# Fitting an antibody to the charged edge of an OsmC family protein

The surface covered by this antibody lay toward the C-terminal end of its target, an OsmC family protein from Acidobacteriota. There, a strand carrying glutamates, isoleucines, an arginine and a tyrosine ran beside a short loop and the start of a helix. The patch was rich in charged side chains, many of them acidic, with a few nonpolar places where a ring could rest.

The target sequence was: MKGKIRWIQNLQFEAETENGHKIKMDAPKTSHGDDTAPTPMQYVLLGTAGCTAFDVVVILKKKKQNVKNFEVEVSAKRADTHPKVFTEIEILYKIYGENISEKAVEQAIKLSKEKYCSASIMIGKTAKITTRYEIIEA

The antibody Fv started as: VH: EVQLQQSGPELVKPGASVKMSCKASGYDFTDHYMNWVKQSHGKSLEWIGRIYPKYGKTFYNQKFKGKATLTVDKSSRTAHMELRSLTSADSALYFCVRGLDHSRTKFAYWGQGTTVTVSS VL: DILLTQSPAILSVSPGERVSFSCRASQSIDEHLHWYQQRTNGSPRLVIKYADELVSGIPSRFSGSGSGTDFTLSINSVESEDIADYYCQQVNNRPLTFGGGTKLEIK

Structure prediction before any mutation:
């Protein structure tokens, strides 16, 4: 896995993955940035959420669940002192569908948290990760 | 601590309507389904329906469609059920119920019940 | 609607005996069945979820088994505080339905 980060100006950077996808990074104005893009730590948080979101949607598909839409909300608390690591992360899975099995959802989250989600396992060594879900019927 | 406090007993005449309340505390009211369950004297429990307070979306047992109306008031964290065109068959104990965690079906938190008596 | 048939209507046992409650579904519901205890003048209390999973805070003398159409709740050594009505609930299909209940009495 390879990538490149190129300085644009001030605290603005452009990152590129080896398969050619580009994203931007910046900092808030309170940190002397221009607030034109997410911060690096916001990408870390979203990367954690995306990792487990991928696991859960794939597992629910394998369990033949009729998922019509899927969202993940994530929030975090940071340490008060440098390096201000994430100390707590809360993940909320929102499953929209018809006749969704609650047990299937609970199993999918458990498998992601304990076995498949490399990002949450890595981050979980320094942050307490809690999970919850909502099933919204169509 | 999750608590569901239901309104007091109702004595009503046939043909009338009644609206009962279920006030929630100890949790985020909008993120959890509220179910309603009827218990007739000496009979099994019957699921009436549920409402998701965040979106106001309701699901009814077909047997209670037209009989029961579920609503919420998010600002007061209160769920309501209205029963209309009351008959003696509607005399029962009525519970509001929240699930375990975010479950729609694992009925872990029950109100104390509201007794409705339809008298001739 | 899925019909749940609980039998017998009344179980009468001596303290310390093992007791089993039966719940039969009119069609397969896999393991999508919960069990409730209701003491006199009380609200129902969730005892077993998903047929065989003990709920936190429920004494270990309670257990559940079954899948498909036949389900059993067991108390391996009945205590006086277990005097109650017991209900099964299927959650496989809407509408959610309950069994008619089994009353546990202590001799």
């Amino acid at each position: 896995m390879k990538g490149k980060i190129r300085w644009i100006q001030n605290l603005q950077f452009e990152a590129e993955t080896e398969n050619g996808h580009k994203i931007k990074m910046d900092a808030p104005k309170t940190s002397h940035g221009d607030d034109t893009a997410p911060t690096p730590m916001q990408y870390v948080l979203l990367g954690t959420a995306g990792c487990t979101a991928f696991d859960v949607v794939v597992i629910l598909k394998k369990k033949k669940q009729n998922v019509k839409n899927f969202e993940v909300e994530v929030s975090a608390k940071r340490a008060d002192t440098h390096p201000k690591v994430f100390t707590e992360i809360e993940i909320l899975y929102k499953i929209y569908g018809e006749n969704i099995s609650e047990k299937a959802v609970e199993q999918a989250i458990k498998l992601s948290k304990e076995k498949y989600c490399s990002a949450s396992i890595m981050i979980g060594k320094t942050a307490k990760i809690t999970t919850r879900y909502e099933i919204i019927e169509a | 601590e999750v608590q569901l406090q239901q309104s007091g007993p109702e004595l009503v005449k046939p043909g009338a309507s009644v609206k009962m309340s279920c006030k929630a505390s100890g949790y985020d009211f909008t993120d959890h389904y509220m179910n309603w369950v009827k218990q007739s004297h000496g009979k099994s429990l019957e699921w009436i329906g549920r409402i998701y307070p965040k979106y106001g979306k309701t699901f009814y047992n077909q047997k209670f469609k037209g009989k029961a109306t579920l609503t919420v008031d998010k600002s007061s964290r209160t769920a309501h059920m209205e029963l209309r065109s009351l008959t003696s068959a509607d005399s029962a104990l009525y519970f509001c119920v929240r699930g375990l965690d975010h479950s729609r079906t694992k009925f872990a938190y029950w109100g104390q019940g509201t007794t409705v008596t339809v008298s001739s | 609607d899925i019909l749940l048939t609980q039998s017998p209507a009344i179980l009468s046992v001596s303290p310390g005996e093992r007791v089993s409650f039966s719940c039969r579904a009119s069609q397969s519901i896999d393991e999508h069945l919960h069990w409730y205890q209701q003491r006199t003048n009380g609200s129902p209390r969730l005892v077993i979820k998903y047929a065989d999973e003990l709920v936190s805070g429920i004494p270990s003398r309670f257990s559940g088994s079954g899948s498909g159409t036949d389900f059993t709740l067991s108390i391996n050594s009945v205590e006086s505080e277990d005097i109650a009505d017991y209900y099964c609930q299927q959650v496989n299909n809407r509408p959610l339905t309950f069994g008619g209940g089994t009353k546990l009495e202590i001799k």

Residues are numbered sequentially along each chain, not by an antibody numbering scheme. Each candidate carried one edit and was compared with the parent sequence, meaning the best design up to that point. All structures and outcomes here were computed with a structural model, so they are plausible predictions that no experiment has checked.

## Heavy-chain contacts with the strand and helix

The heavy-chain edit R50S ranked about level with the parent sequence. In CDR-H2, the arginine had formed a salt bridge with target E137 at the end of the strand, whereas the short serine made no lasting contact. Elsewhere, heavy-chain Y55 gained a hydrogen bond to target E134, and heavy-chain H102 stopped resting against target Y133.

Target E137 also paired with heavy-chain R104 and light-chain R94, which may explain why this bridge could be spared. The edit was not kept.

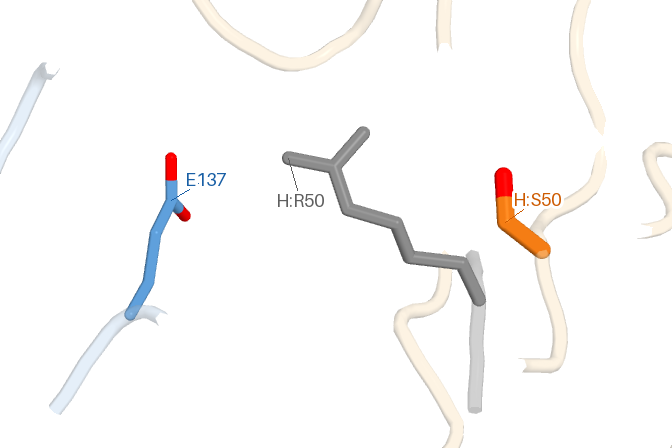
Heavy-chain R50S beside target E137, with the old side chain in gray, the new one in orange and the target residue in blue. Dashes in these pictures mark polar contacts in a single prediction; the text follows the consensus of the predictions, so the two can differ.

Heavy-chain T105V, in CDR-H3, also left the ranking essentially unchanged. Valine is close to threonine in shape but lacks its hydroxyl, so a hydrogen bond to target E102 on the helix gave way to a glancing contact. Light-chain H32 picked up a hydrogen bond to target S101, while light-chain Y50 lost its bond to target E106 and heavy-chain H102 lost its packing against target Y133. The hydroxyl seemed dispensable, but with nothing gained overall, threonine stayed.

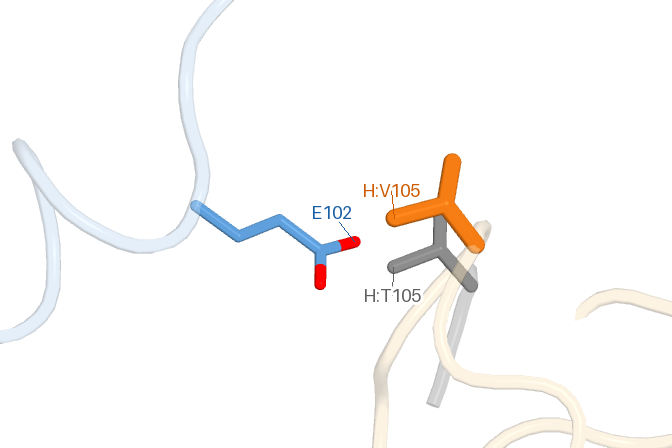
Heavy-chain T105V next to target E102.

The candidate with heavy-chain K54N ranked neither higher nor lower. This CDR-H2 lysine had mixed surroundings: it formed a salt bridge with target E134 but sat near the positive charge of target K94. The neutral asparagine made no consistent contact with either. An attraction and a repulsion were removed together and may have cancelled out. The parent sequence kept its lysine.

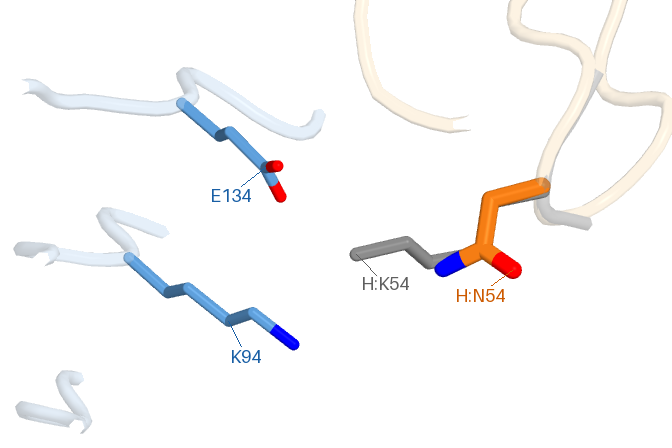
Heavy-chain K54N with target K94 and E134.

With heavy-chain Y52F, the design ranked higher. The CDR-H2 tyrosine had hydrogen-bonded to target E134 and leaned on target I136. Phenylalanine, the same ring without the hydroxyl, lay against E134 instead, and heavy-chain Y55 now supplied a hydrogen bond to that glutamate. Heavy-chain H102 again lost its contact with target Y133.

The loop may have fitted the strand better with one ring packing and its neighbor bonding. However, the same Y55 bond had appeared with R50S to no benefit, so it was unlikely to be the whole explanation. Y52F was carried forward into the new parent sequence.

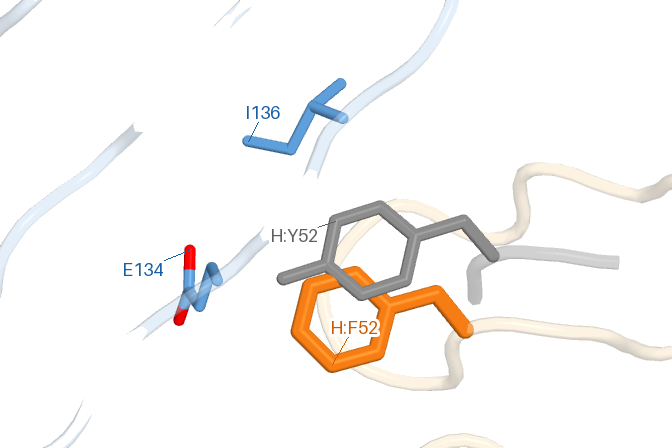
Heavy-chain Y52F alongside target E134 and I136.

Heavy-chain D31N made no appreciable difference to the ranking of this new parent. In CDR-H1, the aspartate had formed a salt bridge with target R132 while lying close to the negative charge of target E134. Asparagine only grazed those residues. As at heavy-chain position 54, removing the charge probably gave up about as much as it relieved, and the edit was set aside.

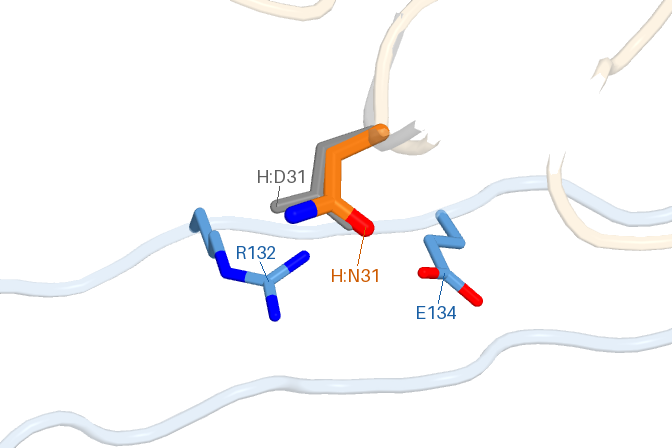
Heavy-chain D31N near target R132 and E134.

## The light chain and CDR-H3 around the helix

The light-chain edit Y50D ranked lower than the parent sequence. The CDR-L2 tyrosine had lain against target K103 and hydrogen-bonded to target E106. Aspartate still touched K103, but it lost the hydrogen bond and put a negative charge near E106. Both changes plausibly hurt, and a new salt bridge between heavy-chain K106 and target E102 evidently did not make up for them. Tyrosine was retained.

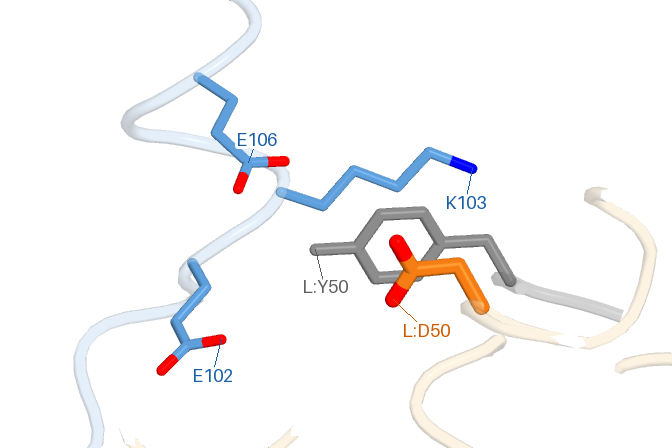
Light-chain Y50D with target E102, K103 and E106.

Heavy-chain R104K ranked far lower. From CDR-H3, the arginine had reached the target's loop, helix and strand at once. It formed salt bridges with E102 and E137, hydrogen-bonded to the backbone of I100, and nestled against E102, I135 and E137, while its own backbone bonded to E102.

Lysine kept that backbone bond, the packing against E102 and the bridge to E137, but lost the rest. The bond from heavy-chain Y55 to target E134 also disappeared. Arginine's flat guanidinium group can donate hydrogen bonds across a wider span than lysine's compact amine, which suggested that positive charge alone was not enough here. The edit was dropped.

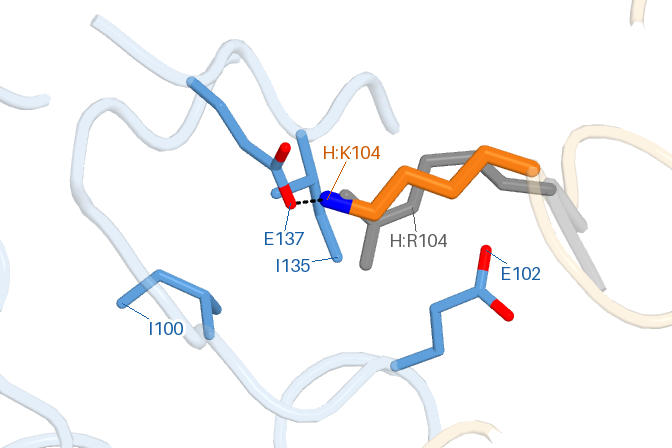
Heavy-chain R104K among target I100, E102, I135 and E137.

Glutamine at the same position, heavy-chain R104Q, likewise ranked far below the parent sequence. The residue kept its backbone bond to target E102, packed against target I135 and made a hydrogen bond to that isoleucine's backbone. The salt bridges and the bond to target I100 were gone, and heavy-chain Y55 lost its contacts with target E134 and I136. The shorter, neutral side chain appeared to engage the strand without tying it to the helix. Arginine remained.

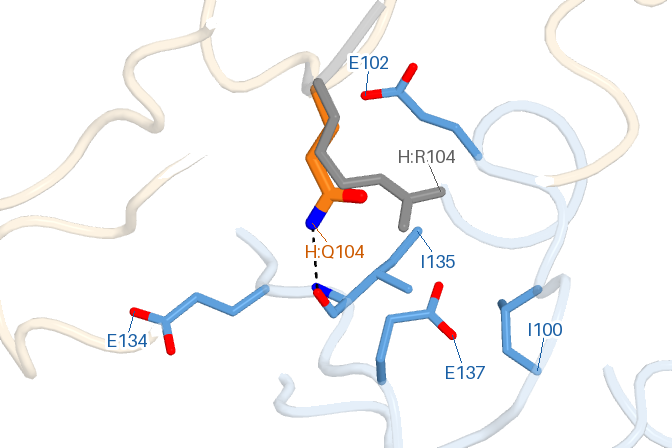
Heavy-chain R104Q with target I100, E102, E134, I135 and E137.

The candidate carrying heavy-chain K106P ranked much lower. The CDR-H3 lysine had formed a salt bridge with target E106. With proline, the antibody could not be placed reliably on the target, so there were no new contacts to interpret. Proline removes the charge, restricts the backbone and lacks an amide hydrogen, so it may have distorted the loop that presented heavy-chain R104. Any such effect could not be separated from the loss of the bridge. The edit was discarded.

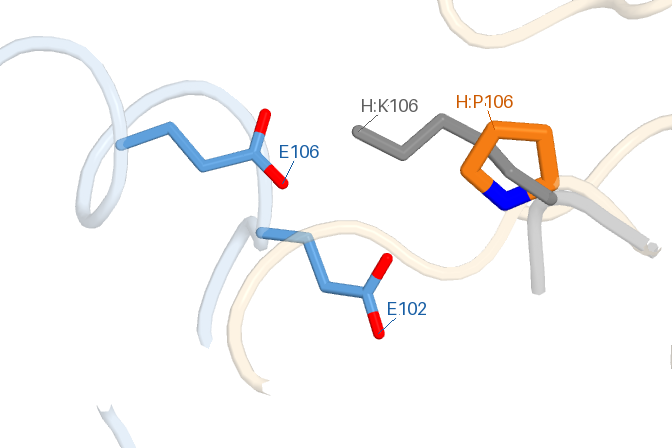
Heavy-chain K106P, laid onto the earlier design's pose, with target E102 and E106.

Light-chain Y50N came out lower in the ranking. Asparagine preserved contact with target K103 but did not reproduce tyrosine's hydrogen bond to target E106. Light-chain E53 lost its salt bridge to K103, while heavy-chain K106 gained one to target E102.

Because a neutral replacement also fell short, repulsion was probably not the only problem with Y50D. Both small side chains lacked tyrosine's broad ring and its reach to E106, which offered a likelier common cause. The parent sequence stayed as it was.

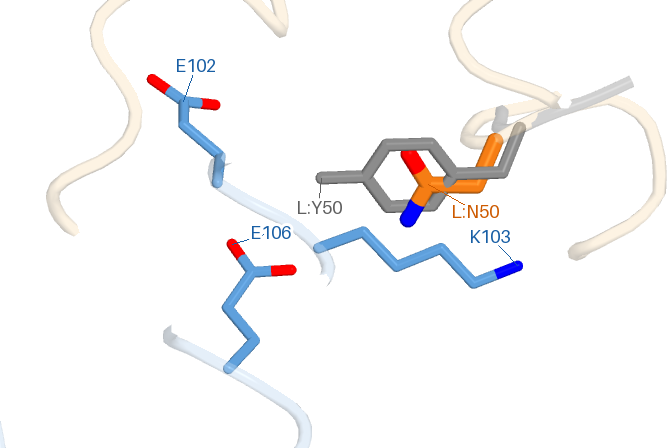
Light-chain Y50N beside target E102, K103 and E106.

Heavy-chain R104H ranked lower, though by less than the lysine and glutamine candidates had. Histidine kept the backbone bond to target E102, made a side-chain hydrogen bond to it, and still lay against target E102, I135 and E137. It lost the salt bridges and the bond to target I100, and heavy-chain Y55 again let go of target E134.

Of the replacements, histidine best preserved arginine's packing across helix and strand, which may have softened the loss. Only arginine combined that coverage with salt bridges on both sides, and it was kept.

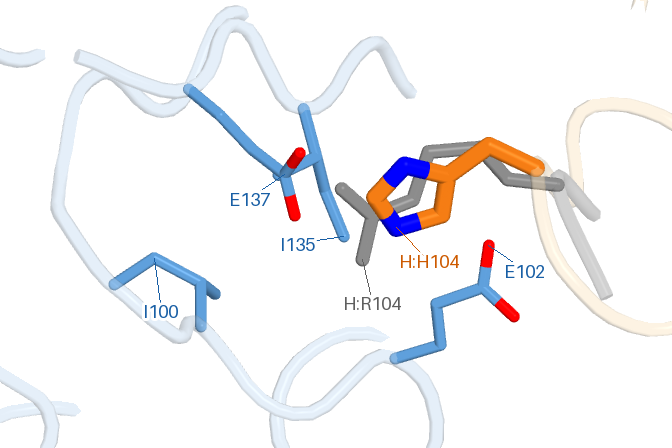
Heavy-chain R104H amid target I100, E102, I135 and E137.

For light-chain H32T, the ranking was about the same as the parent's. This CDR-L1 histidine had only brushed target S101, and threonine made no persistent contact, as might be expected at the rim of an interface. The salt bridge from light-chain E53 to target K103 vanished without evident cost, suggesting that its loss had not been the main trouble with Y50N. The edit was not adopted.

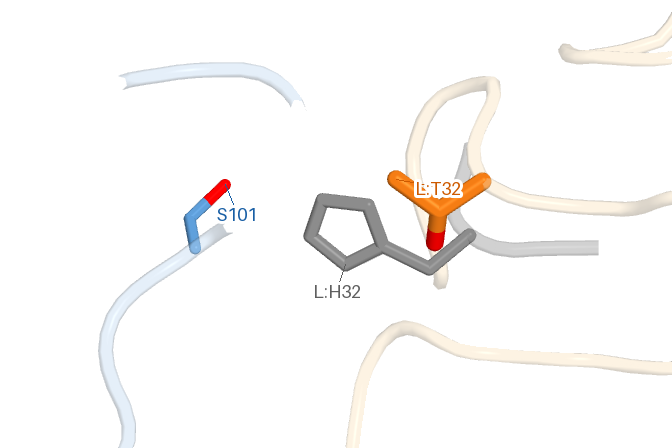
Light-chain H32T near target S101.

## Heavy-chain loops along the strand

Heavy-chain H102Y ranked higher than the parent sequence. The CDR-H3 histidine had rested against target R132 alone, whereas tyrosine covered both R132 and its neighbor Y133. A larger aromatic ring offers more surface to an arginine or another ring, so fuller packing was a reasonable explanation.

Histidine had lost its own contact with Y133 in earlier candidates without an obvious penalty, so how well the ring fitted may have mattered more than simply touching that residue. H102Y joined Y52F in the parent sequence.

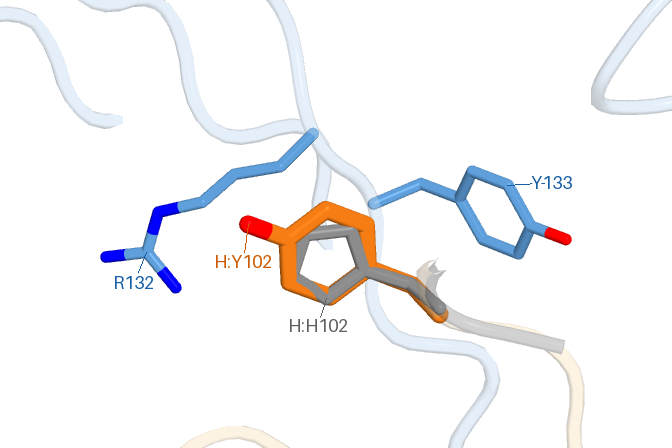
Heavy-chain H102Y with target R132 and Y133.

Against this updated parent, heavy-chain Y55K ranked lower. The CDR-H2 tyrosine had hydrogen-bonded to target K94 and E134 while lying against target I136. Lysine kept only the I136 contact. A hydroxyl can both donate and accept hydrogen bonds, which suits a place between a lysine and a glutamate. A charged amine can only donate, and it probably made a poor partner for K94. Tyrosine stayed.

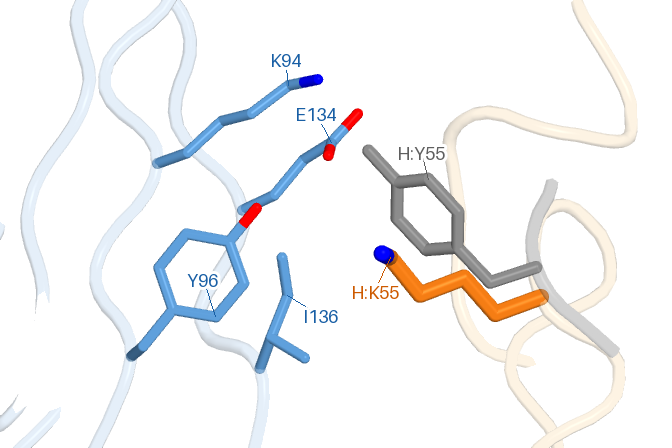
Heavy-chain Y55K with target K94, Y96, E134 and I136.

Heavy-chain D31N, now tried with H102Y present, once more ranked about level with the parent sequence. Asparagine replaced the salt bridge to target R132 with a hydrogen bond and removed the negative charge near target E134. Elsewhere, heavy-chain K54 came close to the like-charged target K94, and light-chain H32 gained a hydrogen bond to target S101. These exchanges seemed to balance, and aspartate was retained.

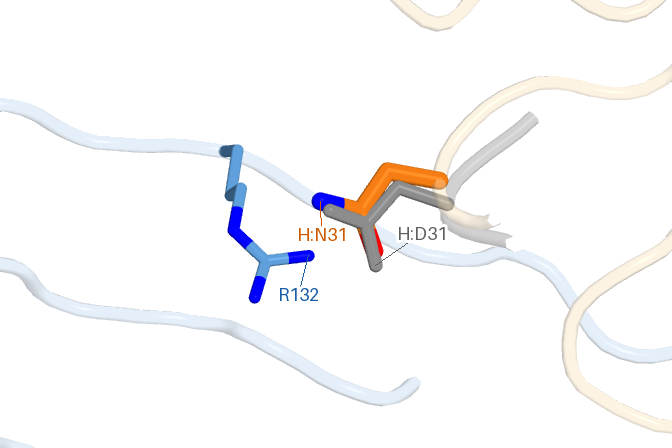
Heavy-chain D31N beside target R132.

## The interface as a whole

The best design carried heavy-chain Y52F and H102Y, with the light chain unchanged. It ranked far higher than the starting design, and its interface was predicted with moderate confidence.

Its sequence was: VH: EVQLQQSGPELVKPGASVKMSCKASGYDFTDHYMNWVKQSHGKSLEWIGRIFPKYGKTFYNQKFKGKATLTVDKSSRTAHMELRSLTSADSALYFCVRGLDYSRTKFAYWGQGTTVTVSS VL: DILLTQSPAILSVSPGERVSFSCRASQSIDEHLHWYQQRTNGSPRLVIKYADELVSGIPSRFSGSGSGTDFTLSINSVESEDIADYYCQQVNNRPLTFGGGTKLEIK

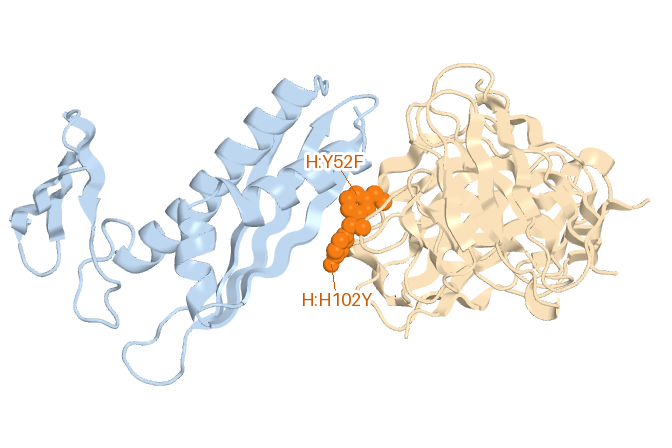
The whole final complex, with the target in pale blue, the antibody in pale orange and the side chains changed by heavy-chain Y52F and H102Y as orange spheres.

At the center of this site, the predictions favored arginine at heavy-chain position 104, where it spanned target E102 and E137 and reached the backbone of I100. Around it they favored aromatic side chains. On the heavy chain, these were phenylalanine at 52 against target E134, tyrosine at 102 over target R132 and Y133, and tyrosine at 55 between target K94 and E134. On the light chain, tyrosine at 50 suited target K103 and E106.

The predictions were largely indifferent to the individual edits at heavy-chain 31, 50, 54 and 105 and light-chain 32, where contacts were marginal, shared with other residues or offset by a nearby like charge. They disfavored proline in place of heavy-chain K106, short polar residues at light-chain 50, lysine at heavy-chain 55, and every tested substitute for heavy-chain R104, even one of the same charge. For all the charge on this surface, the favored binder paired a well-placed arginine with rings that fitted the strand and helix around it.